# A minibinder against a Sphingobium TonB C-terminal domain protein

## The starting interface

The starting design was a helical minibinder of 91 residues, directed at a TonB C-terminal domain-containing protein from an unclassified Sphingobium. All structures and binding effects described here were computed, and none was measured.

Target sequence: MMKSKAIALSLWCCIFAGTAQAQQSVMDDYPPQALRDGREGTTEFRLLISTLGGVDDCIITASSGHDDLDEATCNRLKRRARFTPAKDAQGTPIPDTYSGHFTWRIAR

Starting binder: DLREMLDFEGKTPLKQVEVAYIVLIMQNNEEQRNEVKAEFRKLVESIRDTASDEEKEAVREYLEMLVRDFEDSPEDAYIVDHMREMLEVLA

Modelled complex:
Amino acid sequence: MMKSKAIALSLWCCIFAGTAQAQQSVMDDYPPQALRDGREGTTEFRLLISTLGGVDDCIITASSGHDDLDEATCNRLKRRARFTPAKDAQGTPIPDTYSGHFTWRIAR
Amino acid sequence: DLREMLDFEGKTPLKQVEVAYIVLIMQNNEEQRNEVKAEFRKLVESIRDTASDEEKEAVREYLEMLVRDFEDSPEDAYIVDHMREMLEVLA
Repeated sequence: MMKSKAIALSLWCCIFAGTAQAQQSVMDDYPPQALRDGREGTTEFRLLISTLGGVDDCIITASSGHDDLDEATCNRLKRRARFTPAKDAQGTPIPDTYSGHFTWRIAR
Repeated sequence: DLREMLDFEGKTPLKQVEVAYIVLIMQNNEEQRNEVKAEFRKLVESIRDTASDEEKEAVREYLEMLVRDFEDSPEDAYIVDHMREMLEVLA
């Protein structure tokens, strides 16, 4: 009798384990077609930073060679990047830039 | 190496934390994120131990803003969880 109840609970736990796997997938946002095709590369970019510290624009300064990797780089930065505002000598917030690169490499 | 990406030299504590955050969101898998999280923690521990109260307050405000901006986004839970942990380290 206790084994029957444990079997039902076990099936429910397997469903939750499946959702944990899905959440782990969401943390890797490699563009799906680039991942399928084995495409890698480095996107170089410049961010235009607002007086409020957000990203106003993302400029590709050197392409990875793959449009989807470049677009994914800028989309991630525009969504997630947060900066403290740059200030002039009087303490007034001013626009700023941030330059960097992002390497898309498929894990072994 | 993370050493090139985590260029803290000559920066205020707040700018150092900002660099560490930008490097964190630029990682594309969990293993790489965990490496940056470890370096982020060492940085915050150093700031806790050596920075002025004004500098620590600026860092605290930045970390709190990150939590507020992402707390309702399940795909950004790794950001919120880490920044909450860093706020406890800084306290």

The binder's first helix and the loop after it lay along a largely hydrophobic stretch of the target, with I22 against target A81, F83 and Y98, and M26 against target F45 and F102. Binder E18 hydrogen-bonded to target T84, while binder Y21 and Y62 bonded to the backbone of target R80 and R82. Binder D69, E75 and D76 formed salt bridges with the target's cluster of R79, R80 and R82.

## Helix 1 and the arginine cluster

Introducing E18Q/E75D into the binder left its predicted affinity about the same, and the starting design remained the parent sequence. Q18 kept the contact with target F83 and the hydrogen bond to the T84 backbone, though not the bond to that side chain. The shorter D75 gave up the salt bridge to target R79. Both lost bonds appeared dispensable.

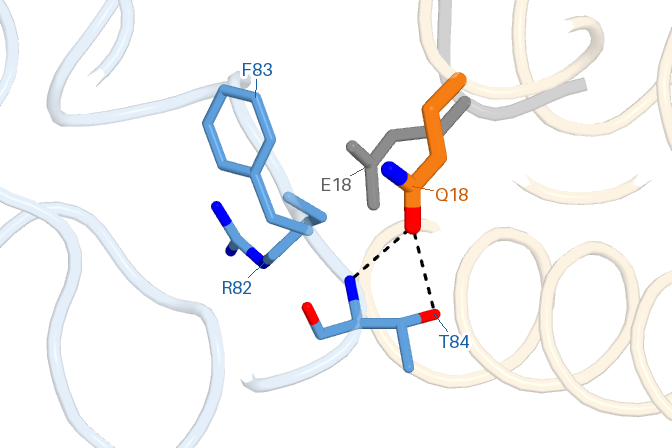
E18Q beside target R82, F83 and T84, with the old side chain gray, the new one orange and the target's residues blue. Each close-up shows one of several predicted models, with close polar atoms joined by dashes; a bond that most other predictions lack is treated as absent in the text.

Set against the parent sequence, R33F/Y62M/F70D was inferior in modelled binding. All three positions fell out of steady contact. Binder R33 had paired with target D28, Y62 had bonded to the backbone of target R82, and F70 had rested on target R80 and R82. Any of these losses could have contributed.

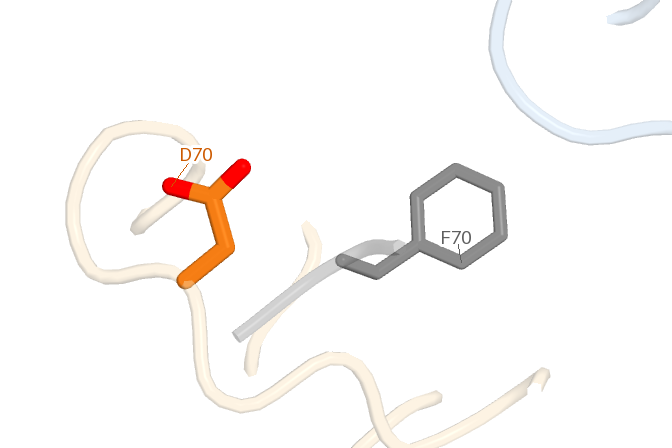
F70D, with the old binder laid onto the new pose and no target residue close enough to draw.

With the parent sequence as the baseline, I22L/Q27W lowered predicted affinity. L22 reached the same target residues as isoleucine, A81, F83 and Y98. W27 only brushed target R76 and F102, and the backbone hydrogen bond that binder Q27 had made to R76 was gone. That loss, or a subtler misfit of leucine, may explain the decline.

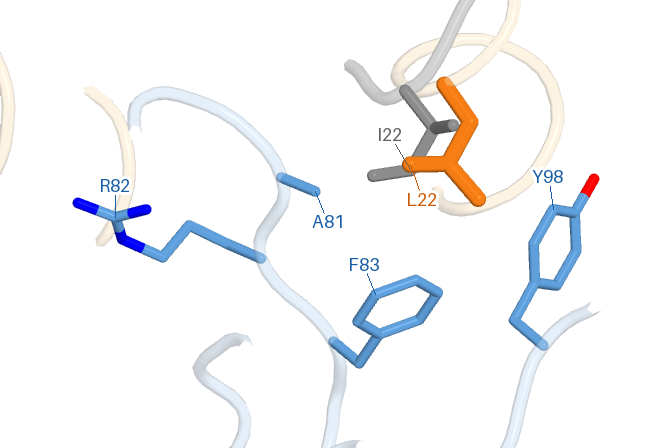
I22L near target A81, F83 and Y98.

Introducing I22V/F70S reduced computed affinity. The smaller V22 touched target F83 but no longer A81 or Y98, and S70 left target R80 and R82 without the aromatic ring that had covered them. A new salt bridge from binder K15 to target D96 apparently did not compensate.

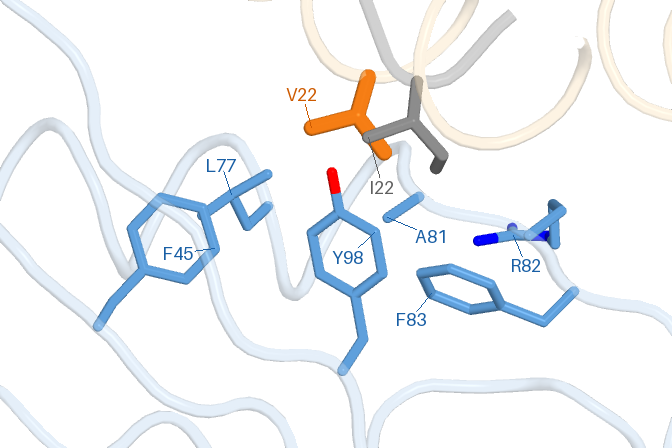
I22V among target F45, L77, A81, F83 and Y98.

## Position 18, the following loop and the rim

The E18N/N28P design was predicted to bind better than the parent sequence and replaced it. Binder N28 had only skimmed the target, whereas P28 lay against target D29 and Y30 and made a backbone-to-backbone hydrogen bond with D29. Proline restricts the backbone and may have held the loop in a useful shape. The shorter N18 lost the bonds to target T84, and the binder settled into a different position, so the gain could not be assigned to one change.

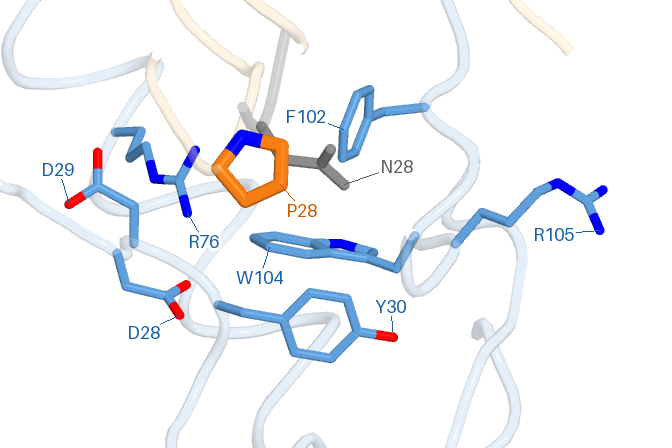
N28P near target D29, Y30, F102 and W104.

Relative to this new parent, N18Q/D69E raised predicted affinity and was also carried forward. Each change lengthened a side chain by one methylene. Q18 regained target F83 and the hydrogen bond to the T84 backbone, while E69 kept the salt bridge to target R82 and now also lay against it. Binder L14 and I22 recovered their contacts with target T84 and F83, respectively. Extra reach plausibly helped at both sites.

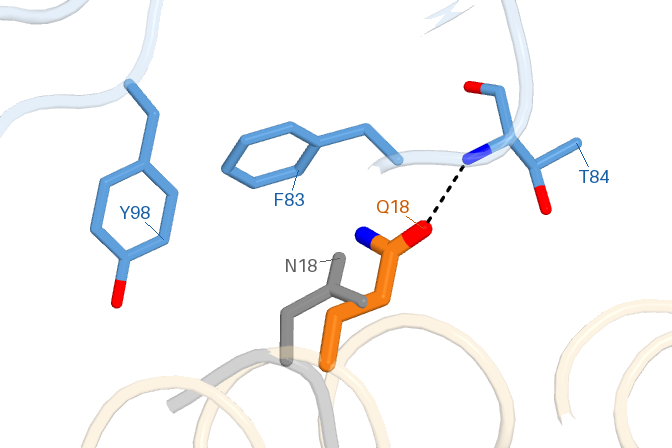
N18Q beside target F83, T84 and Y98.

Introducing R33Q/E75K kept computed affinity about level, and the parent sequence stayed. Q33 dropped the salt bridge that binder R33 now made with target D29. K75 put a positive charge against target R79, where E75 had been making little contact with the target. The tolerance suggested that charge mattered little at these two positions.

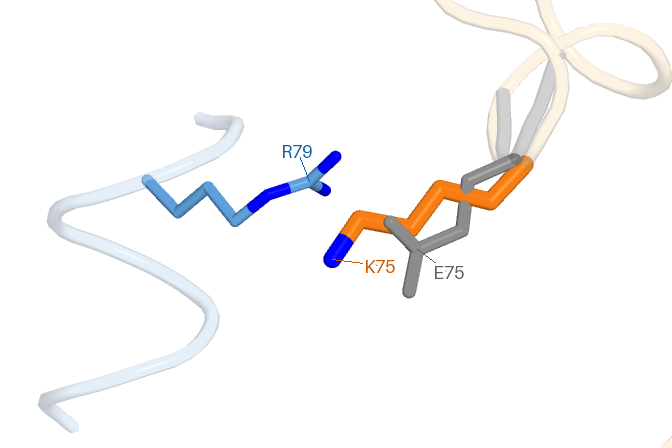
E75K next to target R79, with the old binder laid onto the new pose.

In modelled binding, R33L/Y62F/I79L was indistinguishable from the parent sequence and was not adopted. L33 again gave up the bridge to target D29, and L79 remained as peripheral as isoleucine. F62 lost the hydrogen bond to the target R82 backbone but still rested on R82 and F83. The ring therefore seemed more useful than the hydroxyl, consistent with methionine's earlier loss of contact there.

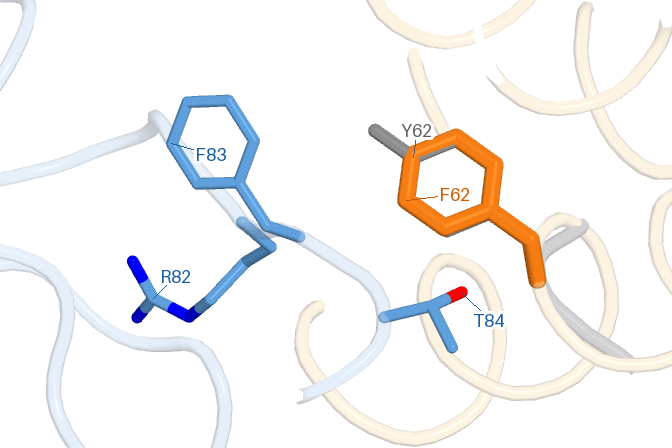
Y62F beside target R82, F83 and T84.

Against the same baseline, Y21F/P28G/R33I lowered predicted affinity. Lacking a hydroxyl, F21 could not bond to the backbone of target R80. The flexible G28 lost proline's packing and backbone bond with target D29. I33 also lost its salt bridge, but that loss had twice been tolerated, which made binder positions 21 and 28 the likelier causes.

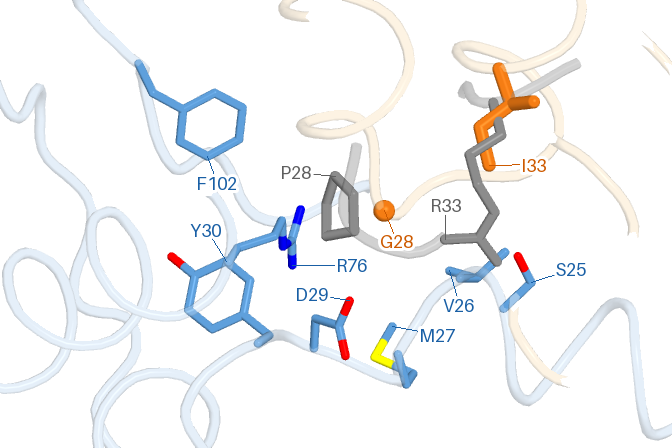
P28G and R33I near target M27, D29, Y30 and R76.

## The hydrophobic stretch and the loop above it

Introducing I22F/Q27N sharply reduced predicted affinity. F22 kept target A81, F83 and Y98 but lost L77, and N27 was as marginal a contact as glutamine had been. Binder Q18 came away from target F83 and T84, and P28 lost its backbone bond to target D29. The large ring may have disturbed the seating of the helix.

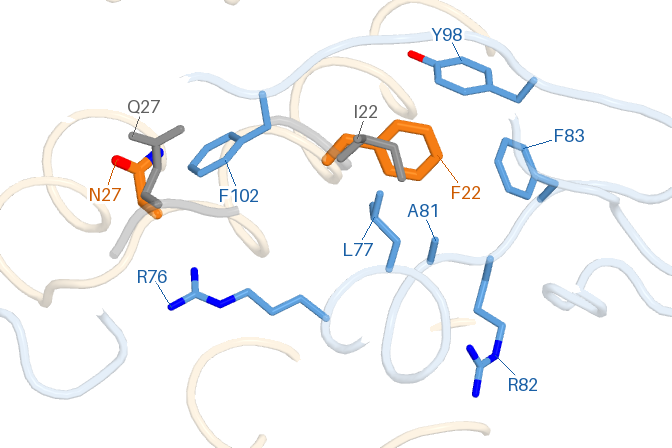
I22F and Q27N near target R76, L77, A81, F83, Y98 and F102.

The I22L/E75R design was inferior to the parent sequence in computed binding. L22 also lost target L77, and binder Q18 and P28 slipped off target F83 and D29, respectively. R75 placed like charge beside target R79, but lysine had done so without evident cost. Leucine, which branches farther from the backbone than isoleucine, was the more probable misfit.

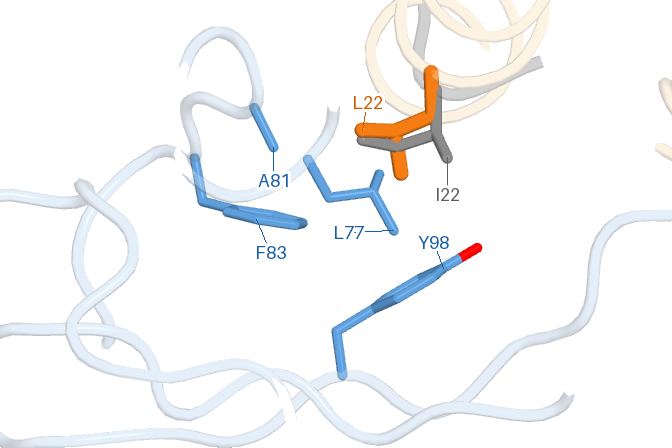
I22L among target L77, A81, F83 and Y98.

With the parent sequence as the baseline, M26S/F70D lowered predicted affinity by a large margin. Binder M26 had covered target T73, R76, L77 and F102 and made a backbone hydrogen bond to R76, whereas the small, polar S26 only grazed the surface. D70 gained a salt bridge to target R80 but gave up the ring's packing on R80 and R82. One new charge pair was apparently a poor exchange for two hydrophobic contacts.

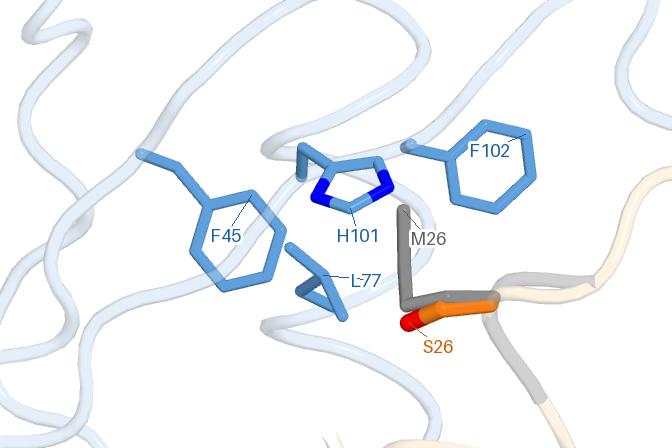
M26S near target F45, L77, H101 and F102, with the old binder laid onto the new pose.

Introducing M26D/P28K also caused a steep fall in computed affinity. D26 retained only target F102 and brought a carboxylate to a largely nonpolar patch, where shedding water is likely to be costly. K28 reached target Y30, W104 and R105 but lost the contacts with D29.

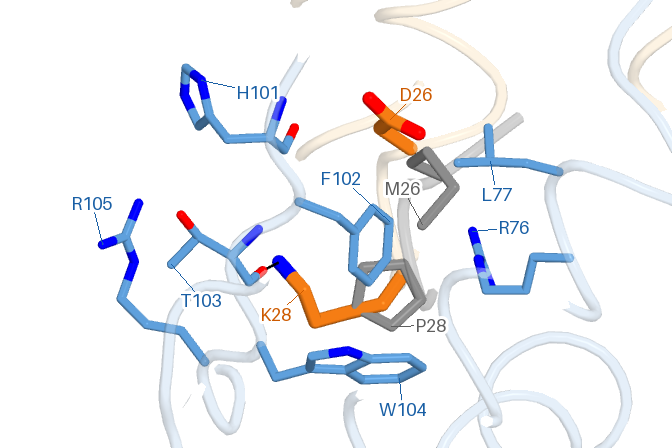
P28K and M26D near target R76, L77, F102, W104 and R105.

Compared with the parent sequence, L14H/I25Y/Y78M was far inferior in modelled binding. H14 stayed on target T84 and added a hydrogen bond, while M78 lost only a faint contact. Y25 kept target R80 but lost A81, as did binder I22, and the P28 backbone bond disappeared. A tyrosine too bulky for this close approach was a plausible, though unisolated, cause.

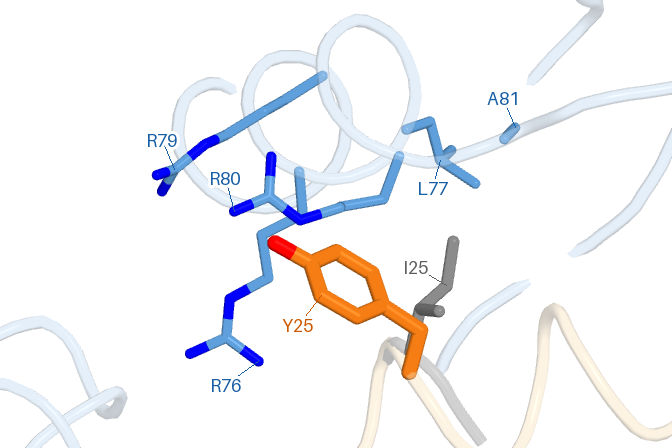
I25Y beside target R76, L77, R80 and A81.

From the same baseline, A20I/P28N/E69D decreased predicted affinity. Binder position 20 remained outside the interface. N28 hydrogen-bonded to target R76 and the T103 backbone and touched F102 and W104, but left D29. D69 kept its salt bridge to target R82 without the packing. Two earlier substitutions had been reversed, and the added hydrogen bonds did not appear to make up for them.

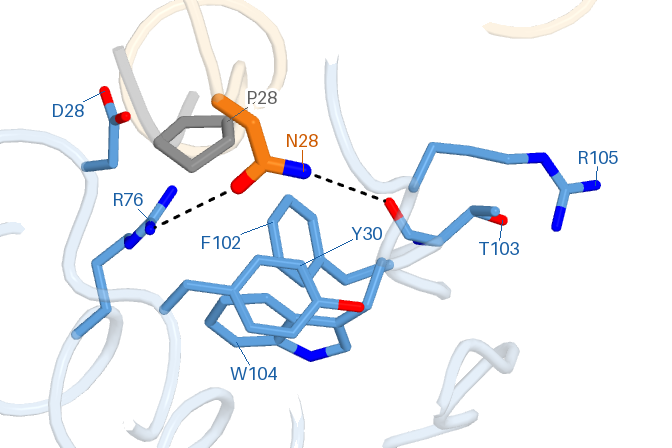
P28N near target R76, F102, T103 and W104.

Introducing V19Q/I22V/M26P raised predicted affinity, and this design became the parent sequence. Q19, like valine, scarcely met target Y98. V22 lay against target F45, F83 and Y98, and P26 preserved methionine's contacts with target R76, L77 and F102, including the backbone bond. Binder I25 spread onto target R76 and L77, while P28 and R33 let go of target D29. Two compact side chains may have let the helix nestle closer. Since I22V had accompanied a decline when paired with F70S, its value probably depended on the changes around it.

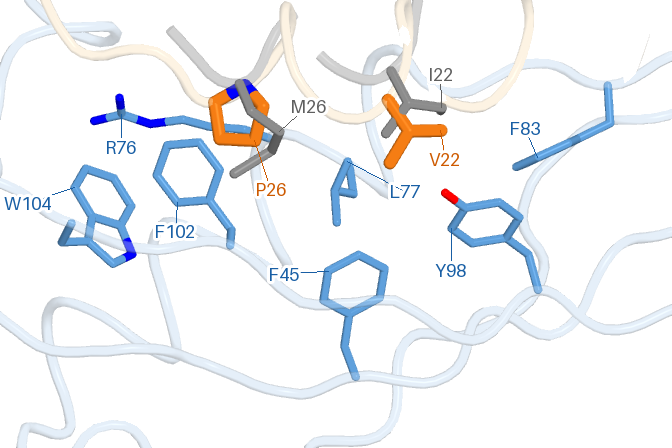
M26P and I22V among target F45, R76, L77, F83, Y98 and F102.

The Y21W/Q27N/P28E design was predicted to bind far less well than this parent. W21 still bonded to the backbone of target R80 but no longer lay against that residue. N27 traded target F102 for target M27, and E28 lost the hold that proline now had on target Y30 and W104. The binder moved, and its M5 and L14 lost their contacts. An acid near target D28 and D29 may have added repulsion.

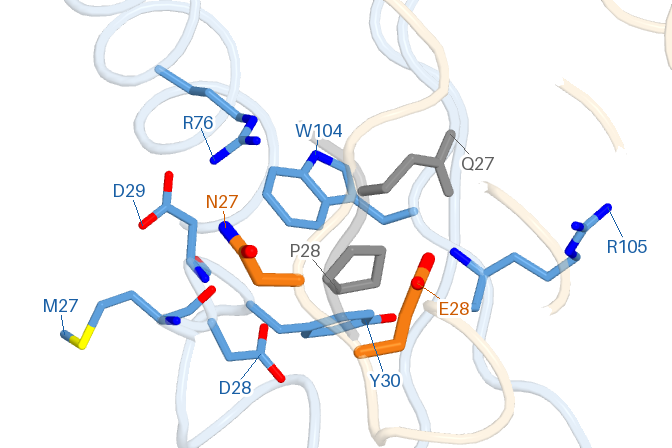
P28E and Q27N near target M27, D28, D29, Y30 and W104.

With the parent sequence as the baseline, D1I/P26Y/Y78D greatly lowered computed affinity. Binder positions 1 and 78 lost only glancing contacts. Y26 still covered target R76, L77 and F102 and bonded to the T73 and L77 backbone, so its own contacts did not explain the drop. The binder was displaced, however, and V22 lost target F45, suggesting that the ring fitted only at its neighbours' expense.

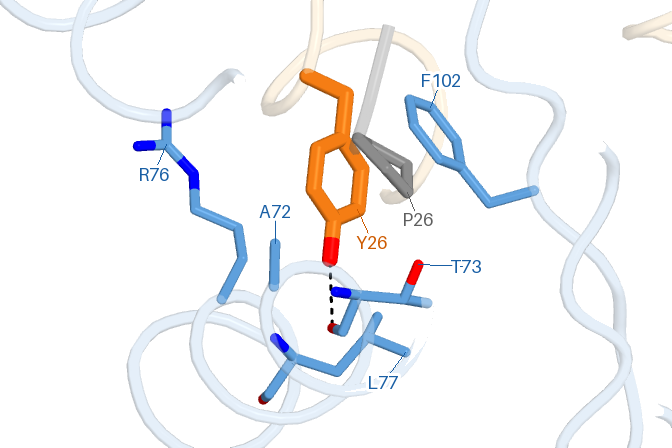
P26Y beside target T73, R76, L77 and F102.

## The start of helix 4

Introducing E75D/Y78R left predicted affinity essentially unchanged, and the parent sequence was retained. D75 lost the salt bridge to target R79, which E75 had regained in this parent. R78 replaced a weakly engaged tyrosine, hydrogen-bonding to target Q24 and pairing with target D28. The effects may have cancelled, or both may have been small.

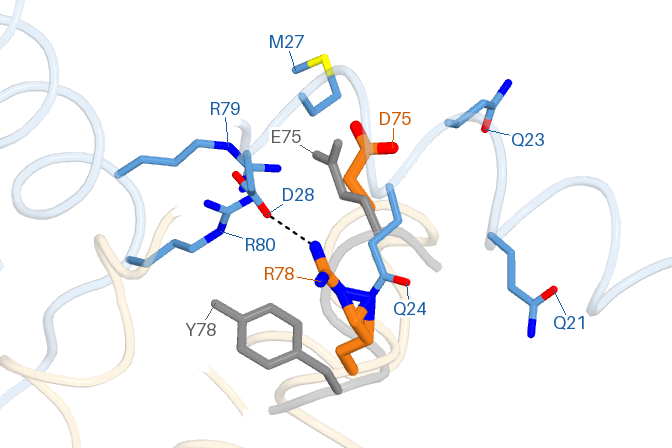
E75D and Y78R near target Q24, D28, R79 and R80.

## The interface as a whole

The best design carried E18Q/V19Q/I22V/M26P/N28P/D69E. It was predicted to bind far better than the starting design, and its interface was modelled with confidence.

Final binder: DLREMLDFEGKTPLKQVQQAYVVLIPQPNEEQRNEVKAEFRKLVESIRDTASDEEKEAVREYLEMLVREFEDSPEDAYIVDHMREMLEVLA

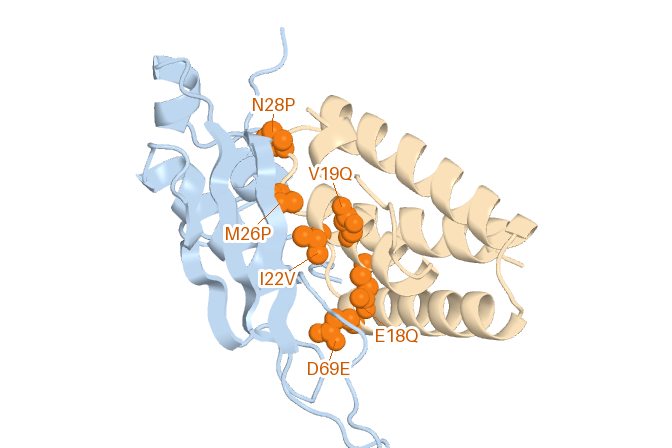
The whole final complex, with the target pale blue, the binder pale orange and the side chains that differ from the start as orange spheres.

Because changes always came in groups, preferences at single positions remained inferences. The predictions favored compact, nonpolar side chains along the target surface formed by F45, L77, A81, F83, Y98 and F102. That meant a β-branched residue at binder position 22, isoleucine at 25 and proline at 26, with methionine workable at 26 alongside I22. A second proline at binder position 28 lay on target Y30 and W104, and every design that replaced it or binder Q27 had lower predicted affinity.

Toward the arginine cluster, the predictions favored Y21 for the target R80 backbone, aromatic rings at binder positions 62 and 70, and the reach of E69 to target R82 and of Q18 to target T84. Binder D76 paired with target R79 and R80 but was never varied. Binder positions 33, 75 and 78 tolerated changes of charge and seemed to offer little gain.

The predictions argued against leucine at binder position 22, aromatic bulk at 22, 25 or 26, and small polar or acidic residues at 26 or 70. An extra hydrogen bond or salt bridge did not improve modelled binding in designs that gave up this close packing.